The target was an NADPH-dependent FMN reductase-like domain-containing protein from Actinomycetes.

Target sequence: MRTLLVLHHSPTPRLRSLLDAVLAGAQHEDLPPLEVHVVEALQVTIDDFLSADGYLLGTPANFGYMSGAMKHAFDSTYDDTRGKVSRRPYSFWIHGRSDTTGARRSLESITTGLEWRLAAQPVEILRVESDEQREALTELGGTMAALVADLG

Starting minibinder: MVEFPKLDVRQEGDSLTIIVVPDGPTLTRSEFISGLLQALKIAREQGINIDDRFFNVHRVRRRR

Co-folded model of the target and the binder:
């Protein structure tokens, strides 16, 4: 059975609502057998990264960068995971108030170092999400879950 | 704009494009998941390698 790690930092009700939208897709009942392992960034372990077949990352854009919690998750595990998780599929979502570019660039830099493969269109949201953006989050979750479940 | 077929799967370089058309005015979650799973099945039947691809899943296109 394949595992999708949903690694997120969602400290506010809005961010938790966005995570719920993603999980509505990733945990949809019509998907084939898949473990969806949902882990908050400050609780993630090296083994969570090593055991997952794919990754879905969620972070606020704080001050133009990813959250400190998400950065810590990577900083504390990178040396023990690099070179061991290459070519695994990933995608992400980001929520910010005014700009998500810095957070996106930070994620892309880290995931390039881990040699992860971007497998689906990420979702970046500013301020209040539209209904279309909520649907995009659910579709992102479902897409990543389907892709990971279908890995050959 | 693509009105038909209900599901179309095309390889375009390093990307796999999937077009899903709803039965009603909006695409339900079940329609999206079912369409995506069927698209993956079709891609494998056509010999398309999906394990290394970026997936462009097009949202609903609805003819009025």
């Amino acid at each position: 059975m394949r595992t999708l790690l949903v690694l997120h930092h969602s400290p506010t009700p809005r961010l938790r609502s966005l995570l719920d939208a993603v999980l509505a897709g990733a945990q949809h009942e019509d998907l084939p057998p898949l473990e969806v392992h949902v882990v908050e960034a400050l609780q993630v372990t090296i083994d969570d990264f090593l055991s997952a077949d794919g990754y879905l990352l969620g972070t606020p854009a704080n001050f133009g960068y990813m959250s400190g919690a998400m950065k810590h998750a990577f900083d504390s595990t990178y040396d023990d995971t690099r070179g061991k998780v290459s070519r695994r599929p990933y995608s992400f979502w980001i929520h910010g108030r005014s700009d998500t570019t810095g957070a996106r660039r930070s994620l892309e830099s880290i995931t390039t170092g881990l040699e992860w493969r971007l497998a689906a269109q990420p979702v970046e949201i500013l301020r209040v999400e539209s209904d279309e953006q909520r649907e995009a989050l659910t579709e992102l979750g479902g897409t990543m879950a389907a892709l990971v479940a279908d890995l050959g | 704009m693509v009105e038909f077929p209900k599901l179309d799967v095309r390889q375009e370089g390093d990307s796999l494009t999937i077009i899903v058309v709803p039965d009603g005015p909006t695409l339900t979650r079940s329609e999206f998941i079912s369409g995506l799973l069927q698209a993956l099945k079709i891609a494998r039947e056509q010999g398309i390698n999906i394990d290394d691809r970026f997936f462009n899943v097009h949202r609903v296109r609805r003819r009025r």

Every structure and binding outcome described here was computed rather than measured.

## Design 1: R53K

Binder loop residue R53 hydrogen-bonded through its backbone to target R117. R53K made predicted binding stronger than that of the starting design. K53 kept the bond, while binder D51 gained contacts with target L151 and G152. The smaller side chain may have let the loop settle differently. This design became the reference, on which further swaps were made.

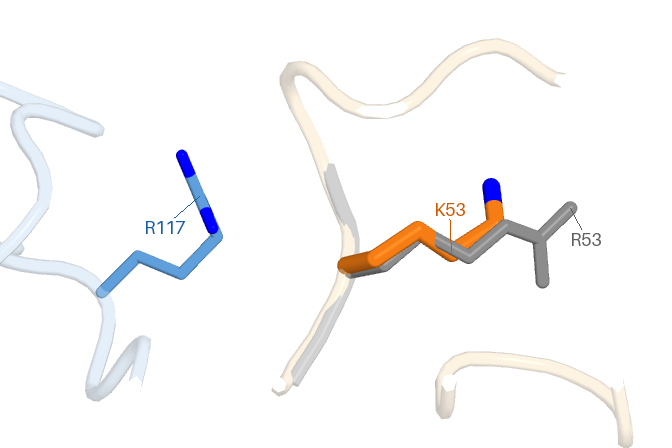
R53K beside target R117, with the old side chain gray, the new one orange and the target blue. Each close-up shows one of several predicted models, with close polar atoms joined by dashes; some don't hold up in repeat predictions, and the text doesn't count them.

## Design 2: F54P

F54, in the binder's third strand, lay against target L118, A119, A120 and Q121. Swapping in proline left a weaker predicted binder. P54 only grazed L118, and the preceding binder loop lost hydrogen bonds to the target. Losing the ring and constraining the backbone probably both contributed.

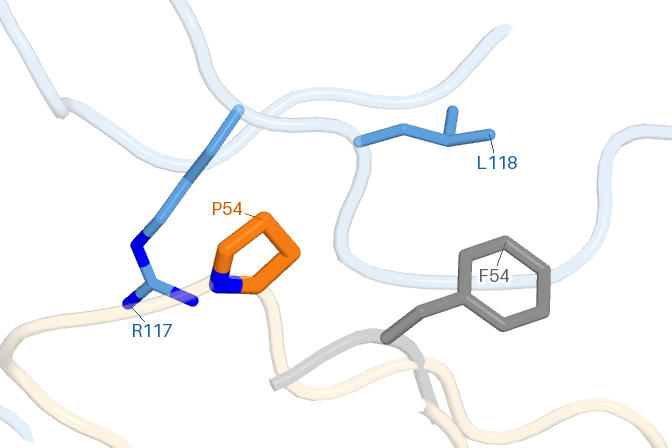
F54P near target R117 and L118, with the old binder overlaid on the new pose.

## Design 3: F32R

F32, on the binder's helix, rested against target E139. Once F32R was made, the modelled grip was far looser than the reference's. R32 formed salt bridges with target E135 and E139, but these apparently could not replace the ring's packing.

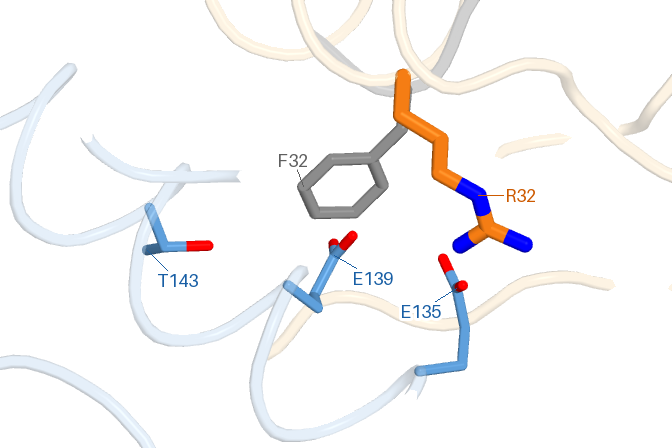
F32R with target E135, E139 and T143.

## Design 4: R44E+D51V

Binder helix residue R44 made a salt bridge and a hydrogen bond to target D150, while loop residue D51 touched target R117, L151 and G152. R44E+D51V weakened predicted binding. E44 put a negative charge beside D150, and V51 kept only the backbone bond to R117. Repulsion, lost loop contacts or both could have been responsible.

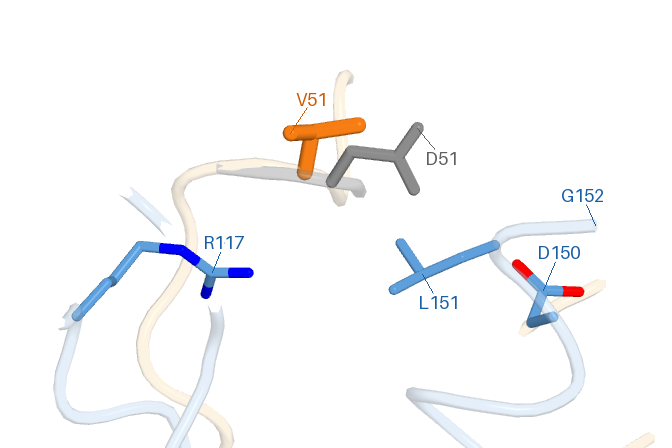
D51V with target R117, D150, L151 and G152.

## Design 5: V57I

V57, in the binder's third strand, just brushed target T143. Swapping in isoleucine gave about as good a binder in the predictions. I57 reached T143 more fully, while binder D51 lost contact with target L151, with no evident net benefit. The swap was not kept.

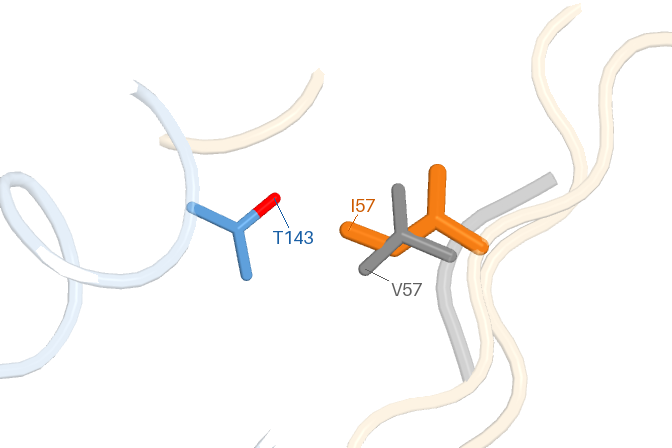
V57I beside target T143.

## Design 6: F54W

Binder F54 spanned the target loop from L118 to Q121. With F54W in place, the binder was predicted to hold on more loosely than the reference. W54 retained the other contacts but lost target A119, suggesting that the larger ring fitted this surface less well.

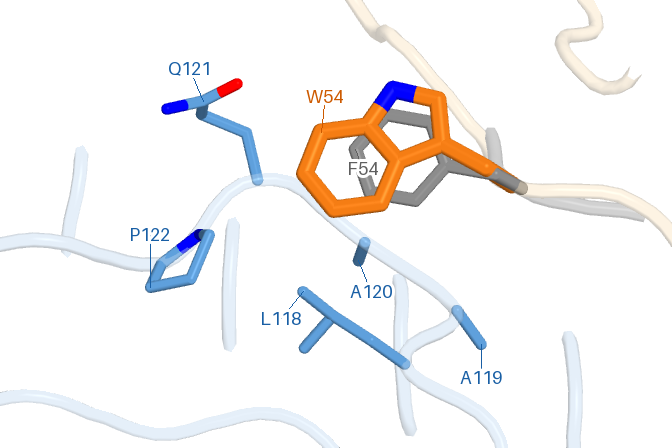
F54W along target residues L118 to P122.

## Design 7: F32A

The ring of binder F32 leaned on target E139. F32A made computed binding far weaker. A32 had no lasting target contact, and a new contact between binder V57 and E139 did not compensate. Together with F32R, this suggested a need for a bulky nonpolar group, which can cover the carbon stem of a glutamate.

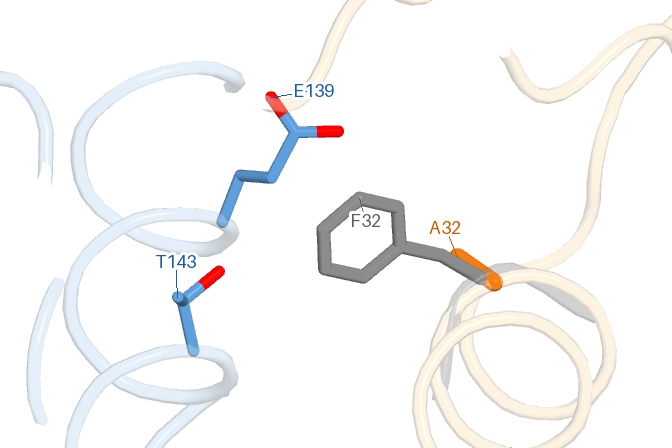
F32A with target E139 and T143.

## Design 8: L36K+F54L

Binder helix residue L36 touched target T143 and A146, and binder F54 covered target L118 to Q121. Swapping in L36K+F54L left a far weaker predicted binder. K36 hydrogen-bonded to T143 but lost A146, L54 lost Q121, and the binder loop shed hydrogen bonds. Placing a charge in a largely nonpolar site may have been costly, though neither swap was tested alone.

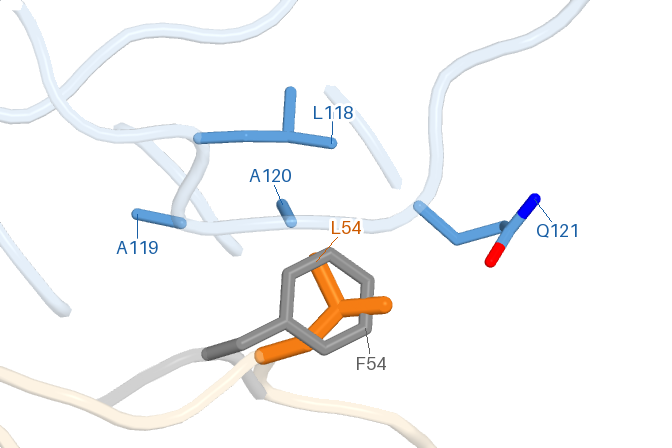
F54L with target L118, A119, A120 and Q121.

## Design 9: F32E+F55W

Binder F32 met target E139, while strand residue F55 touched target L147 and paired backbone to backbone with target A119. Once F32E+F55W was made, the predicted hold was far looser than the reference's. E32 faced the like charge of E139, and W55 touched target T143 and L147 but lost the backbone pairing. Given the other F32 swaps, losing that ring may have sufficed, so the role of W55 stayed unclear.

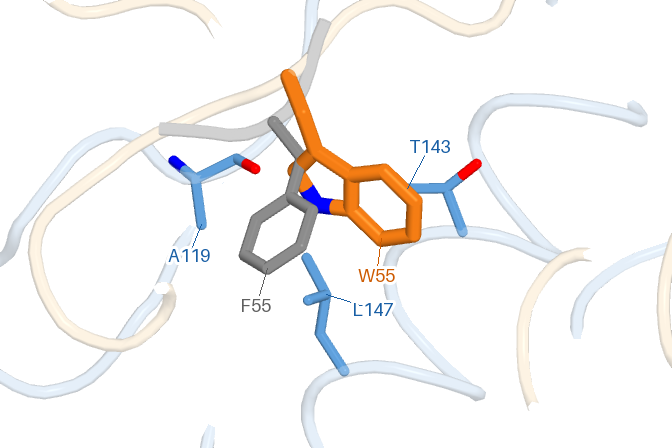
F55W with target A119, T143 and L147.

## Design 10: L36G

Binder L36 sat against T143 and A146 on a target helix. L36G weakened modelled binding. G36 made no stable target contact, although binder L37 now reached A146. Glycine probably left a gap and may also have destabilized the binder's helix.

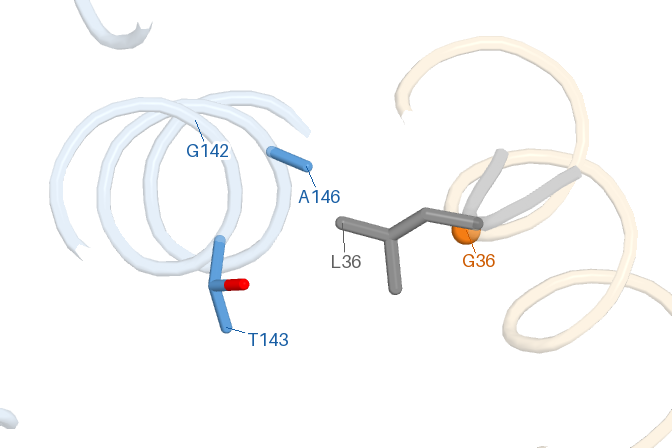
L36G with target G142, T143 and A146.

## Design 11: I50R+F54L

Binder loop residue I50 only skimmed target D150, while binder F54 lay along target L118 to Q121. Swapping in I50R+F54L produced a weaker binder in the predictions. R50 reached target L147 and formed a salt bridge and hydrogen bond with D150, but approached the target's positive R117. L54 again lost its packing against Q121. That loss or the repulsion may have outweighed the new bonds.

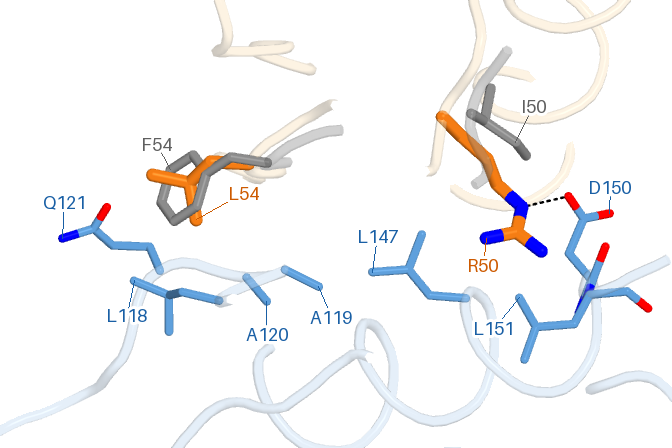
I50R+F54L with target L118 to Q121, L147, D150 and L151.

## Design 12: R29L

R29, on the binder's helix, touched target T138 and formed a salt bridge with target E135. With R29L, the binder was expected to grip about as tightly as the reference. L29 kept T138 and added target H28, so either the salt bridge mattered little or packing perhaps replaced it. R29 was retained.

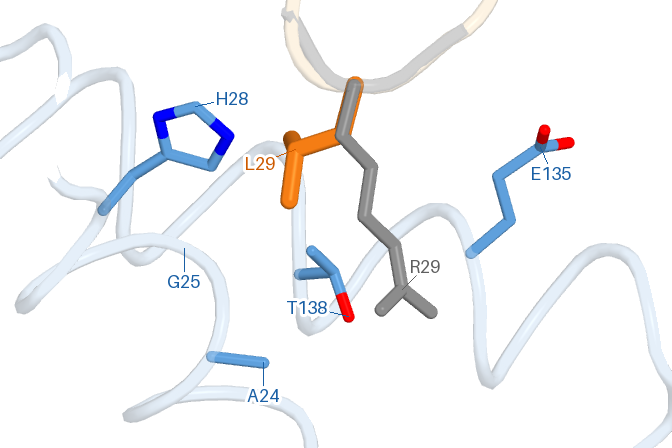
R29L with target H28, E135 and T138.

## Design 13: L36M

Binder L36 contacted target T143 and A146. L36M made no clear difference to predicted binding and was not kept. M36 held on to T143 and traded A146 for target L147, suggesting that another nonpolar side chain of similar size could serve here.

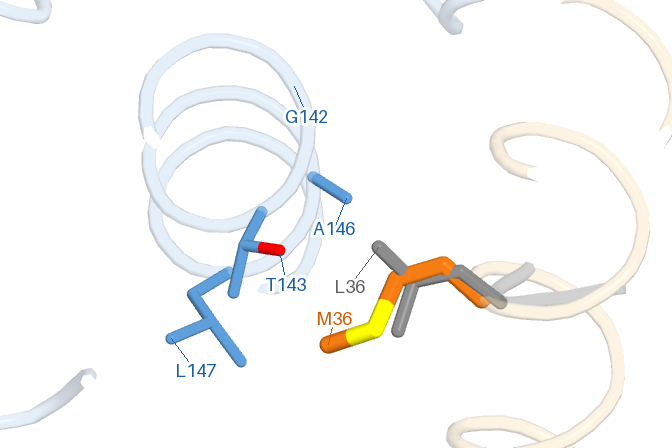
L36M with target G142, T143, A146 and L147.

## Design 14: L40M

L40, further along the binder's helix, rested on target A146, L147 and D150. Swapping in methionine gave a stronger predicted binder. M40 kept A146 and D150 but lost L147, while binder F55 gained target T143. The flexible, unbranched side chain may have let its neighbours fit better. The new reference carried R53K+L40M.

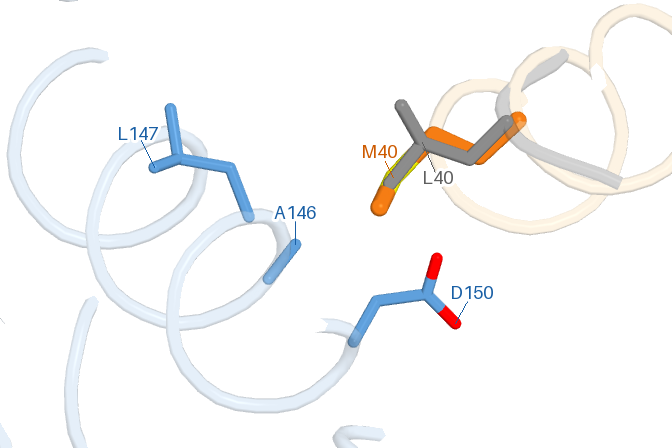
L40M with target A146, L147 and D150.

## Design 15: D23L+K53L

In the binder's loops, D23 had no persistent target contact and K53 bonded through its backbone to target R117. Once D23L+K53L was made, the computed grip roughly matched the reference's. L23 stayed off the interface and L53 kept the bond, so a positive charge at position 53 seemed unnecessary. Neither swap was carried forward.

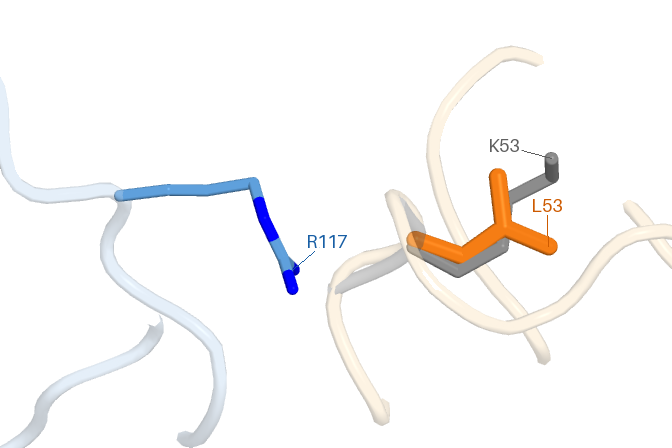
K53L beside target R117.

## Design 16: P25K+I42K

Neither P25, in a binder loop, nor I42, on its helix, consistently touched the target. P25K+I42K made predicted binding weaker. Neither lysine engaged the target, although binder S30 gained a hydrogen bond to target H28. The contacts did not explain the drop, which might have come from the binder's own fold.

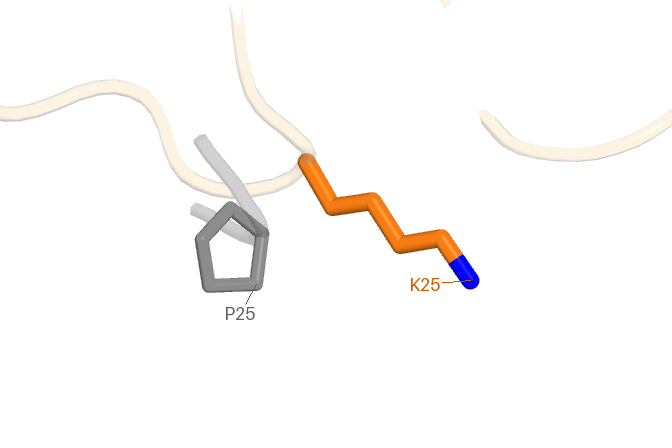
P25K, with no target residue near enough to draw.

## Design 17: P5E+V20I

P5 and V20, in the binder's first and second strands, had no lasting contact with the target. Swapping in P5E+V20I left a stronger predicted binder, which became the reference. Both new residues stayed off the interface. Binder S30 gained a hydrogen bond to target H28, but that bond had also appeared in designs 4 and 16, so the contacts left the gain unexplained.

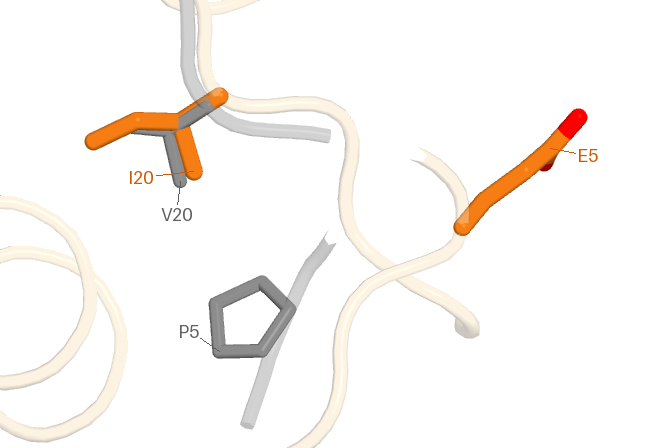
P5E+V20I, with the old binder overlaid on the new pose and no target residue near enough to draw.

## What the predictions favored

Design 17, carrying P5E+V20I+L40M+R53K, ranked best overall and far above the start, with a confidently predicted interface.

Final sequence: MVEFEKLDVRQEGDSLTIIIVPDGPTLTRSEFISGLLQAMKIAREQGINIDDKFFNVHRVRRRR

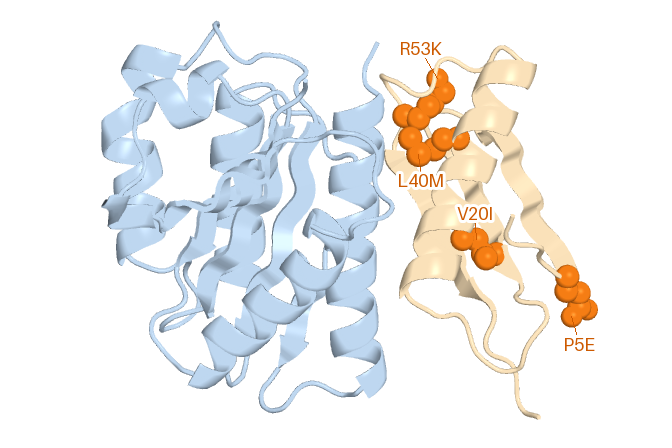
The final complex, with the target pale blue, the binder pale orange and side chains that differ from the start as orange spheres.

The predictions favored a binder helix with a nonpolar face against the target helix around E139 to D150. Phenylalanine suited binder position 32, leucine or methionine position 36, and methionine position 40. Binder S30, I33 and L37 met the target loop from H28 to P32, and binder R59 paired with target E135 and E139, but these were never varied. Binder R44 complemented target D150, though its contribution was not isolated.

Along the target loop from R117 to Q121, the favored designs had phenylalanine at binder position 54 and backbone hydrogen bonds from positions 51, 53 and 55. Binder positions 29, 53 and 57 tolerated the swaps tried.

The predictions argued against replacing binder F32, even to gain salt bridges, against glycine at 36, and against proline or tryptophan at 54. Paired swaps also cautioned against lysine at 36, leucine at 54, like charges near target R117, E139 or D150, and assuming that positions outside the interface were free to change.